# Mutational analysis of a nanobody designed against ribosomal protein bL17

The target was large ribosomal subunit protein bL17.

Target sequence: MARKLGRTTDHRMALLRNLASDLIIHERIETTEAKAKELKSVVEKMITLGKRGDLHARRQASSFLYNQEANENESVIQKLFDDVAPRYEDRQGGYTRVLKLGARQGDGANMAIIELV

Starting nanobody, numbered sequentially along the chain: QLQLVESGGGLVQPGGSLRLSCEASGSTSDIVLTAWYRQAPGKQRELVAWIASRGVTYYADSVKGRFTISRDNAKNTVYLQMNSLRPEDTAIYYCAAYDDEDPSGEPHWGKGTPVTVSS

Backbone model:
Amino acid sequence: MARKLGRTTDHRMALLRNLASDLIIHERIETTEAKAKELKSVVEKMITLGKRGDLHARRQASSFLYNQEANENESVIQKLFDDVAPRYEDRQGGYTRVLKLGARQGDGANMAIIELV
Amino acid sequence: QLQLVESGGGLVQPGGSLRLSCEASGSTSDIVLTAWYRQAPGKQRELVAWIASRGVTYYADSVKGRFTISRDNAKNTVYLQMNSLRPEDTAIYYCAAYDDEDPSGEPHWGKGTPVTVSS
């Protein structure tokens, strides 16, 4: 039974999964620098799974990314395996980059762009 | 080594226009994004606009509709066209370029060009 309390770890993982899906869909997102660094590791692992391309890799990616629609007829998982990962066939790691934008107005949070290479 | 030189700053009346230039030299083929920042006296440096290598642009809300960022690849130059200038646009404007091969994610900075908007 899942707890409804929204503990910090559960909230952080849910946000991270949503942000990872967003990055795969949109290929560039803006977020805090801390989240971008976490996303870099996660999304690069997903792309590595996409490059393997086998059923086991697809199941692993599906267990993390939720099977959201990337567009009307394509899931995030389909986009990862059929579009994004094939771009990196000749590349080993380094599939994302983080560009540090500095503190935003207001709360001063350090912001960054994370994007697919 | 990548170097950035800003120019085009100056004194202008409210409602006026200026065009800033950021000329890059050195390892320019590795630039993936160029941004303009500004810093007014006593304030934190703030992002104004950026342009990515494939032409996607971003503008801070405070400058949308008044400023336009553009790039001339033949001259390795990024421009910031600033129209309808206001006194609150007064700042030192800095060019920043992000290098594909720099894992730190930190930009290379120019030295800045001052802009003053006053009567």

All structures and outcomes below were computed predictions, not laboratory measurements.

## Step 1: Tyr98 to Glu and Gly105 to Asp

This double mutation in CDR3 was classified as strongly reducing predicted affinity relative to the starting design, which remained the baseline. Binder Tyr98 had rested against target Leu99 and Lys100, and both it and binder Gly105 had hydrogen-bonded to the Lys100 backbone. The variant could not be placed reliably on the target. Lost aromatic packing or a disturbed backbone pairing could have been responsible.

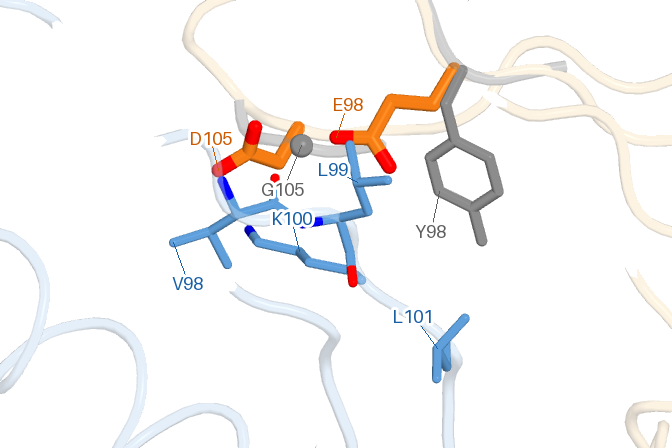
Tyr98 to Glu and Gly105 to Asp overlaid on the baseline pose, with old side chains in gray, new ones in orange and target Val98 through Leu101 in blue. These views use one predicted model apiece and draw its polar contacts as dashes; the text counts only contacts that most of the models share.

## Step 2: Leu33 to Val and Pro107 to Tyr

With these two mutations, the prediction was that binding would be severely compromised. Leu33 in CDR1 had contacted target Leu99, while Pro107 in CDR3 had only grazed target Lys100. No dependable binding mode emerged. The shorter valine may have fallen short of Leu99, or removing proline may have loosened the loop.

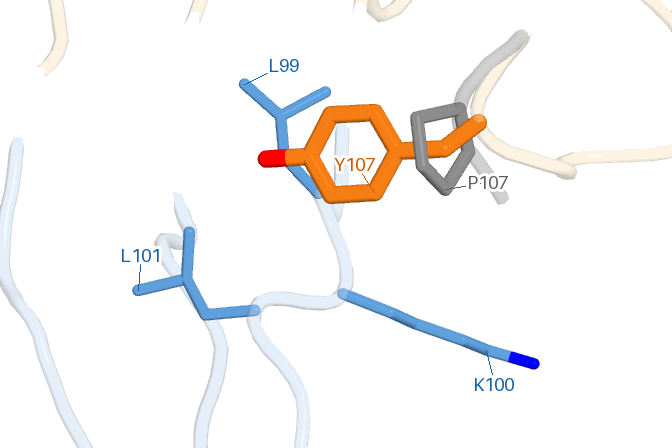
Pro107 to Tyr overlaid on the baseline pose, beside target Leu99, Lys100 and Leu101.

## Step 3: Val32 to Gln and Tyr98 to Gly

This pair amounted to a major downgrade in predicted binding. Val32 in CDR1 had lain against target Arg97 and Leu99, and binder Tyr98 against target Leu99 and Lys100. The variant's position was uncertain. A polar glutamine and a glycine with no side chain plausibly stripped nonpolar cover from this target strand, although their effects were not separated.

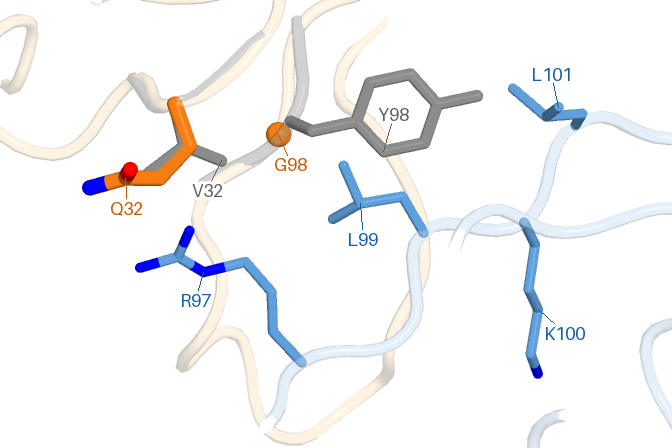
Val32 to Gln and Tyr98 to Gly overlaid on the baseline pose, beside target Arg97, Leu99, Lys100 and Leu101.

## Step 4: Ala52 to Gln

The effect of Ala52 to Gln on predicted binding, judged against the baseline, was a large reduction. The small CDR2 alanine had made only marginal contact with target Arg28, and the variant had no well-defined placement. Glutamine may have been difficult to accommodate, but the contacts did not explain so large a loss.

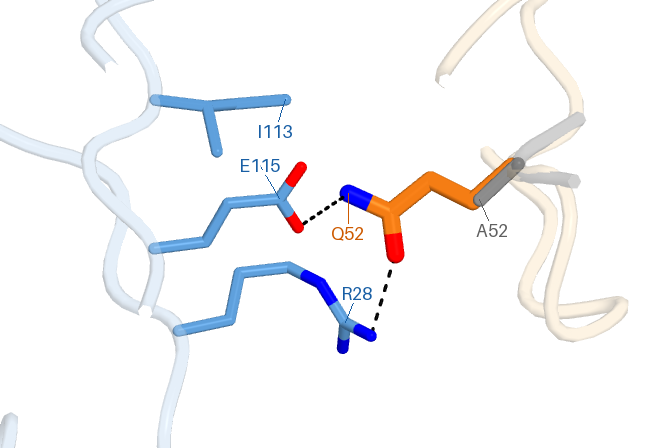
Ala52 to Gln, with target Arg28, Ile113 and Glu115.

## Step 5: Ser104 to Tyr

The verdict on Ser104 to Tyr was sharply reduced predicted binding. This CDR3 serine had hydrogen-bonded to target Lys100 through its own backbone, and no reliable complex was obtained for the variant. Tyrosine has the same backbone atoms, so its bulky ring may have interfered with the loop's shape or approach.

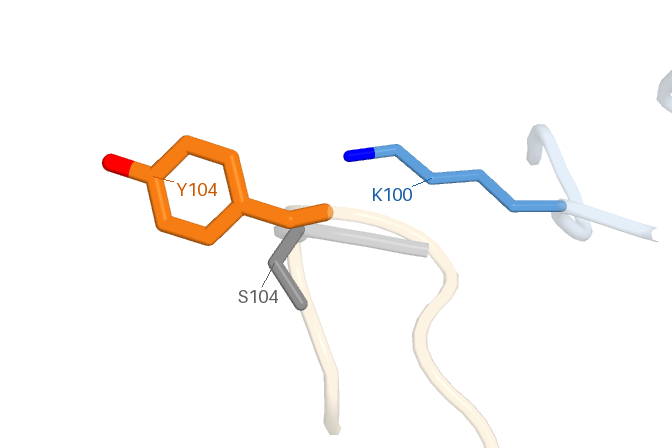
Ser104 to Tyr, with target Lys100.

## Step 6: Val56 to Thr

Introduced into the baseline, Val56 to Thr produced essentially no change in predicted binding and was not kept. The CDR2 valine had only brushed target Arg28, whereas the similarly sized threonine hydrogen-bonded to it. That bond may have done little more than replace interactions with water.

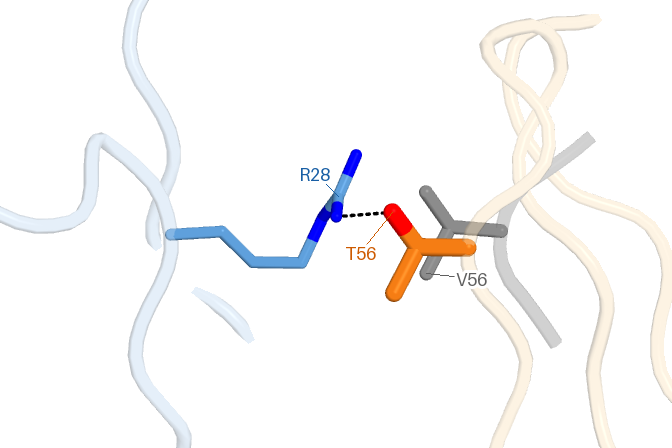
Val56 to Thr, with target Arg28.

## Step 7: Tyr98 to Phe

Tyr98 to Phe was classified as reducing predicted affinity. The ring still contacted target Leu99 and Lys100 and now reached Leu101, but the hydrogen bond to the Lys100 backbone disappeared and the binder shifted. Because phenylalanine lacks only tyrosine's hydroxyl, the result suggested that this bond was worth more than the added packing.

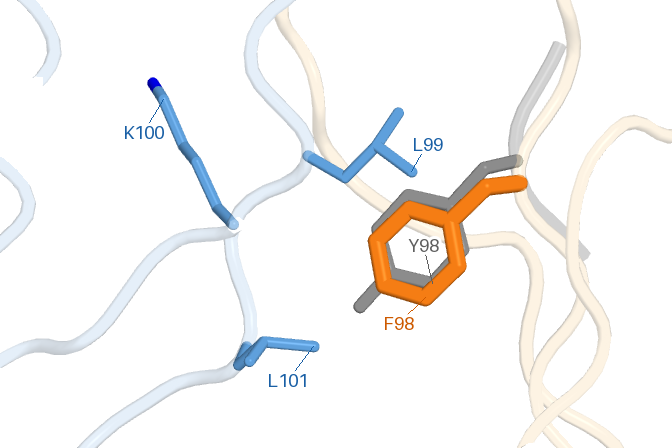
Tyr98 to Phe, with target Leu99, Lys100 and Leu101.

## Step 8: Val56 to Tyr

With Val56 changed to Tyr, binding was expected to be compromised. The ring lay against target Arg28, which valine had scarcely reached, but binder framework residue Tyr37 lost its packing against target Leu101. The larger side chain may have gained local contact at the expense of the fit elsewhere.

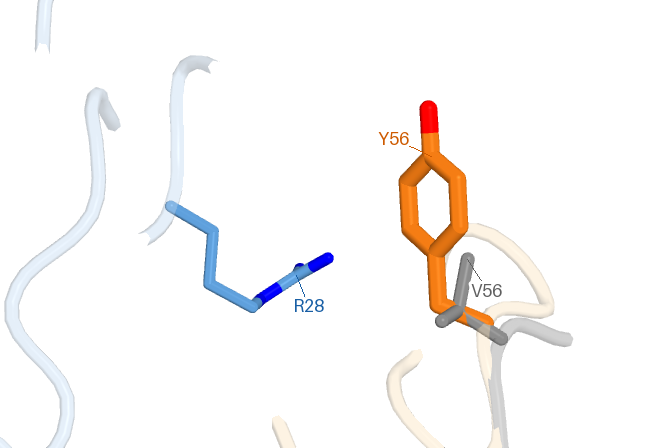
Val56 to Tyr, with target Arg28.

## Step 9: Val32 to Ile and Tyr98 to Phe

These mutations represented a downgrade in modelled binding. Binder Ile32 contacted target Arg97 and Leu99 as valine had. Binder Phe98 again reached target Leu101 but gave up the bond to the Lys100 backbone. The outcome resembled that of Phe98 alone, suggesting that isoleucine's extra carbon could not compensate for the missing bond.

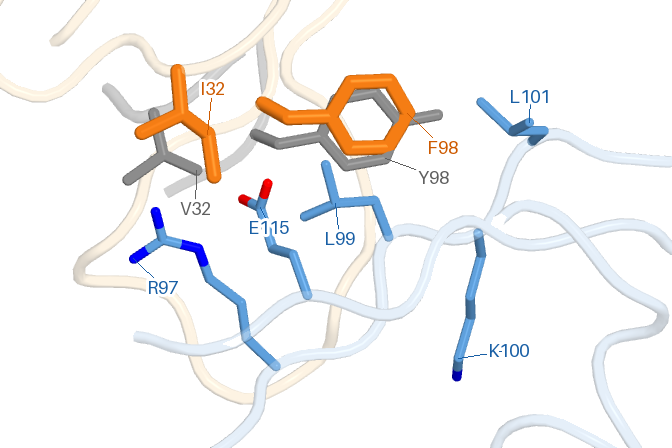
Val32 to Ile and Tyr98 to Phe, with target Arg97, Leu99, Lys100, Leu101 and Glu115.

## Step 10: Gly105 to Met

Relative to the baseline, the effect of Gly105 to Met was a steep reduction in predicted binding. Glycine had formed a main-chain hydrogen bond with the backbone of target Lys100, and the variant could not be positioned with confidence. This close approach probably depended on glycine's small size or conformational freedom, which would also fit the loss seen with the Asp105 variant.

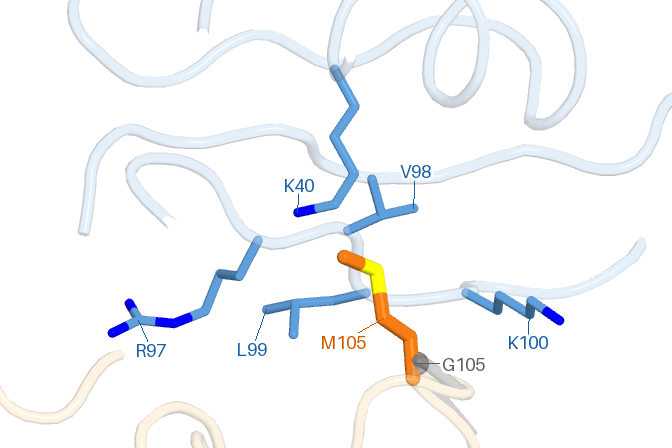
Gly105 to Met overlaid on the baseline pose, beside target Lys40 and Arg97 through Lys100.

## Step 11: Tyr98 to Trp

The verdict on Tyr98 to Trp was improved predicted binding, and the variant became the baseline. Tryptophan retained the contacts with target Leu99 and Lys100, added Leu101 and preserved the hydrogen bond to the Lys100 backbone. Binder Leu33 also gained contact with target Ile113. The indole, a broad ring system with an NH donor, apparently combined the reach seen for phenylalanine with the bonding of tyrosine.

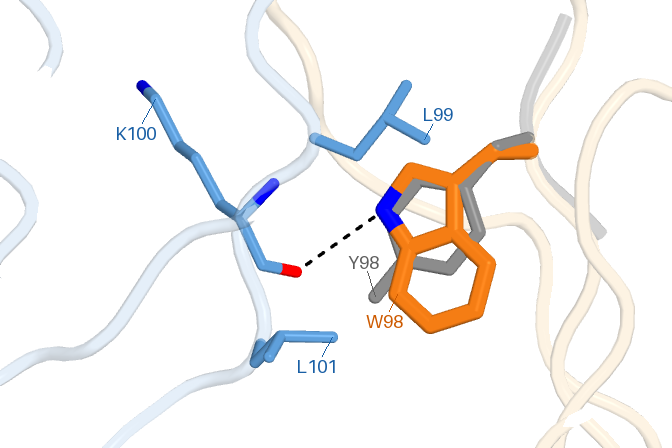
Tyr98 to Trp, with target Leu99, Lys100 and Leu101.

## Step 12: Arg54 to Asp and Tyr58 to Lys

Introduced into the Trp98 baseline, these CDR2 mutations produced a gain in predicted binding, and both were carried forward. Binder Arg54 had lacked a stable partner, whereas Asp54 formed a salt bridge with target Arg28. Binder Tyr58 had only skimmed target Glu30, whereas Lys58 formed a salt bridge with it. Matching these neighbouring, opposite target charges probably explained the gain, although neither mutation could be credited alone.

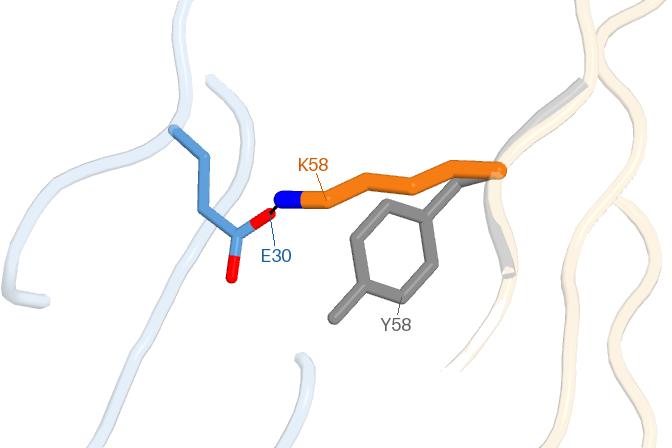
Tyr58 to Lys, with target Glu30.

## Step 13: Leu33 to Tyr and Trp98 to Tyr

This combination was classified as lowering predicted affinity. Binder Tyr33 kept leucine's contacts with target Leu99 and Ile113, lay against Glu115 and hydrogen-bonded to Arg28 and Glu115. Binder Val56 also gained contact with Arg28. However, binder Tyr98 no longer reached target Leu101, and binder Val32 lost target Leu99. The new interactions apparently did not offset the removal of tryptophan, and the effect of Tyr33 itself remained unresolved.

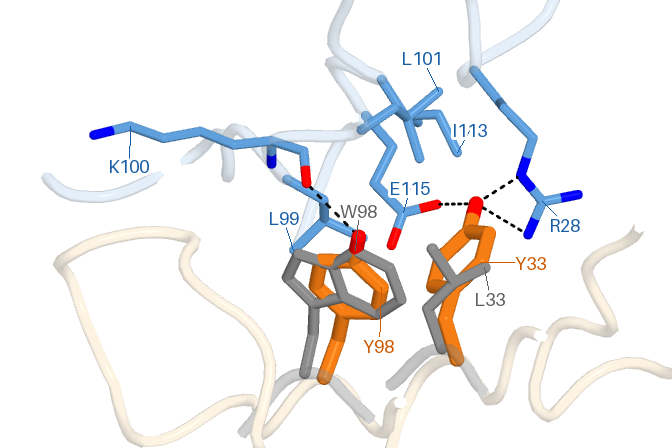
Leu33 to Tyr and Trp98 to Tyr, with target Arg28, Leu99 through Leu101, Ile113 and Glu115.

## Step 14: Asp54 to Ile and Asp100 to Asn

With both aspartates replaced, the prediction was that binding would be weakened. Binder Ile54 made only slight contact with target Arg28, where aspartate had formed a salt bridge. In CDR3, Asn100 exchanged a salt bridge to target Arg97 for a hydrogen bond. Lost charge pairing was the likely cause, with each site's share unknown.

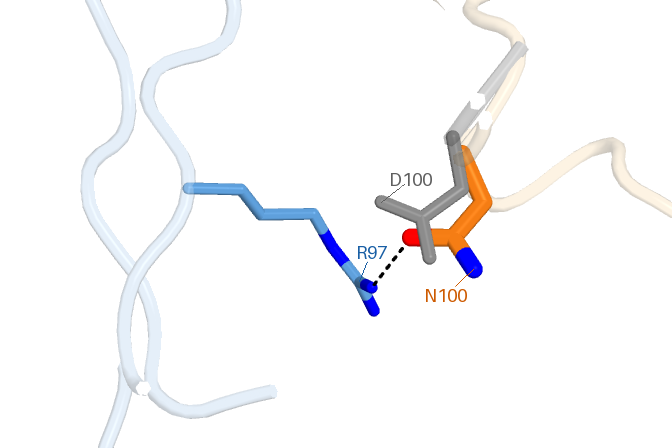
Asp100 to Asn, with target Arg97.

## Step 15: Asp100 to Glu

Asp100 to Glu amounted to a neutral mutation for predicted binding, and aspartate was retained. Both side chains formed a salt bridge with target Arg97. The flexible arginine could presumably meet a carboxylate on either length of side chain.

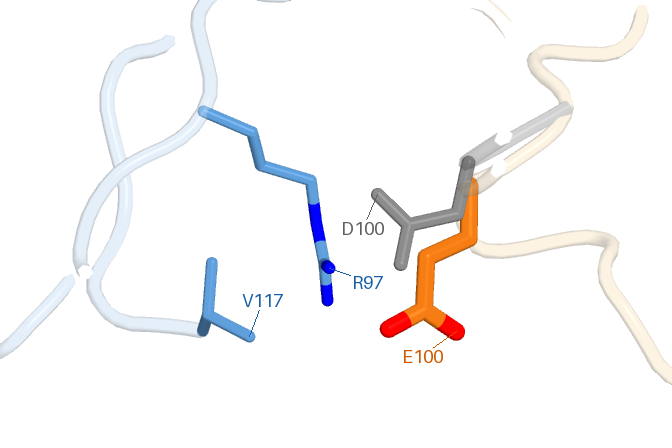
Asp100 to Glu, with target Arg97 and Val117.

## Step 16: Ser104 to Gly

The effect of Ser104 to Gly on computed binding was about neutral, leaving the baseline unchanged. Glycine preserved the hydrogen bond from the binder backbone to target Lys100. Together with the tyrosine result, this suggested that the position needed a small residue but not serine's hydroxyl.

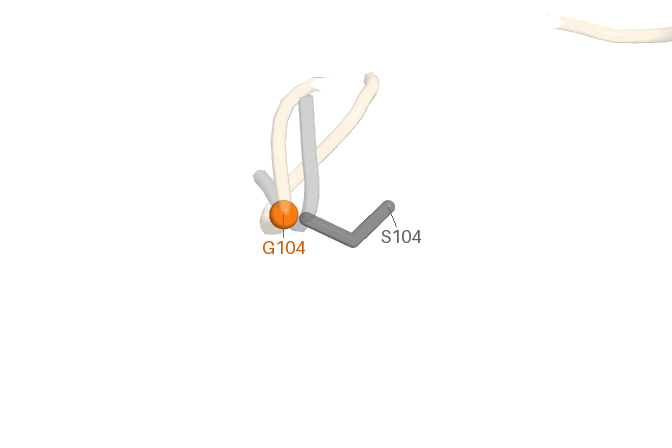
Ser104 to Gly, with no target residue near enough to be drawn.

## Step 17: Ala52 to Trp

The verdict on Ala52 to Trp was reduced predicted binding. Where alanine had hardly met target Arg28, tryptophan lay against Arg28 and Ile113 and hydrogen-bonded to Glu115. Binder Leu47 gained contact with target Leu101, but binder Leu33 and Trp50 both lost Ile113, suggesting that the indole displaced useful packing. Size alone did not explain this position, since the smaller glutamine had caused a larger loss in the earlier baseline.

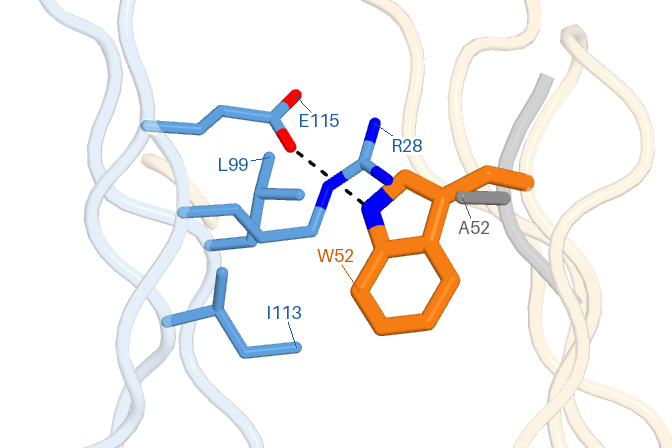
Ala52 to Trp, with target Arg28, Leu99, Ile113 and Glu115.

## Step 18: Trp98 to Tyr and Pro107 to Leu

Introduced into the baseline, this pair produced a large loss in predicted binding. Binder Tyr98 kept the bond to the target Lys100 backbone but lost Leu101, while binder Leu107, like proline, only grazed Lys100. Elsewhere in the binder, Leu33 lost target Ile113, Ser104 lost its bond to Lys100, and Glu106 no longer packed against that lysine. The drop exceeded the earlier gain from tryptophan, hinting that proline helped to organize CDR3, although it was never mutated alone.

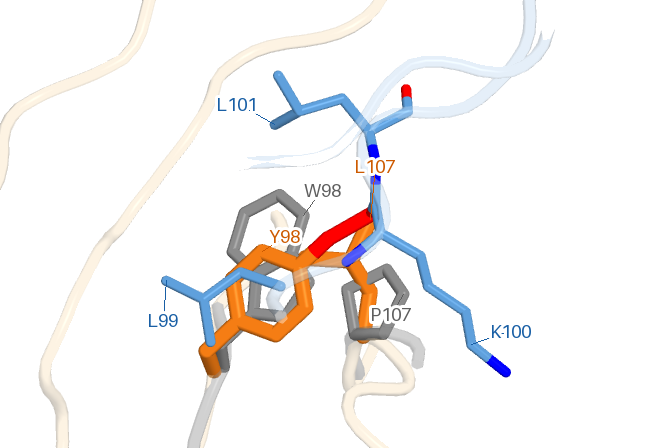
Trp98 to Tyr and Pro107 to Leu, with target Leu99, Lys100 and Leu101.

## The design carrying Arg54 to Asp, Tyr58 to Lys and Tyr98 to Trp

The baseline established in step 12 was the best design overall. Its predicted binding was far better than that of the starting design, and its interface was modelled with confidence.

Final sequence: QLQLVESGGGLVQPGGSLRLSCEASGSTSDIVLTAWYRQAPGKQRELVAWIASDGVTKYADSVKGRFTISRDNAKNTVYLQMNSLRPEDTAIYYCAAWDDEDPSGEPHWGKGTPVTVSS

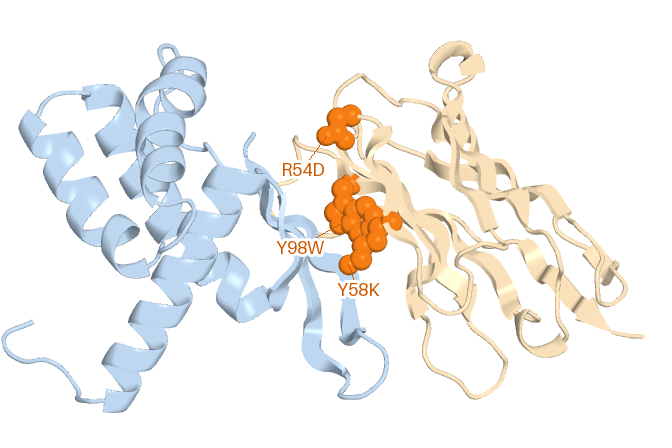
The final complex, with the target in pale blue, the binder in pale orange and side chains that differ from the start as orange spheres.

The predictions favored a binder that gripped the target strand from Arg97 to Leu101 with both nonpolar packing and backbone hydrogen bonds. Binder position 98 was best served by tryptophan, a large aromatic able to donate a hydrogen bond. Hydrophobic binder residues Val32, Leu33 and Trp50 between them covered target Leu99 and Ile113, while framework Tyr37 bonded to the target Leu101 backbone.

Around this core, the predictions favored complementary charges: an acid at binder position 54 for target Arg28, lysine at 58 for target Glu30, and either acid at 100 for target Arg97. Binder Glu106, which was never varied, paired with target Lys100. They also favored keeping binder Ala52, Gly105, a small residue at 104 and probably Pro107. They disfavored removing the donor at 98, neutralizing the acids at 54 and 100 together, and adding bulk at 52 or 56, where new contacts came at the cost of existing ones.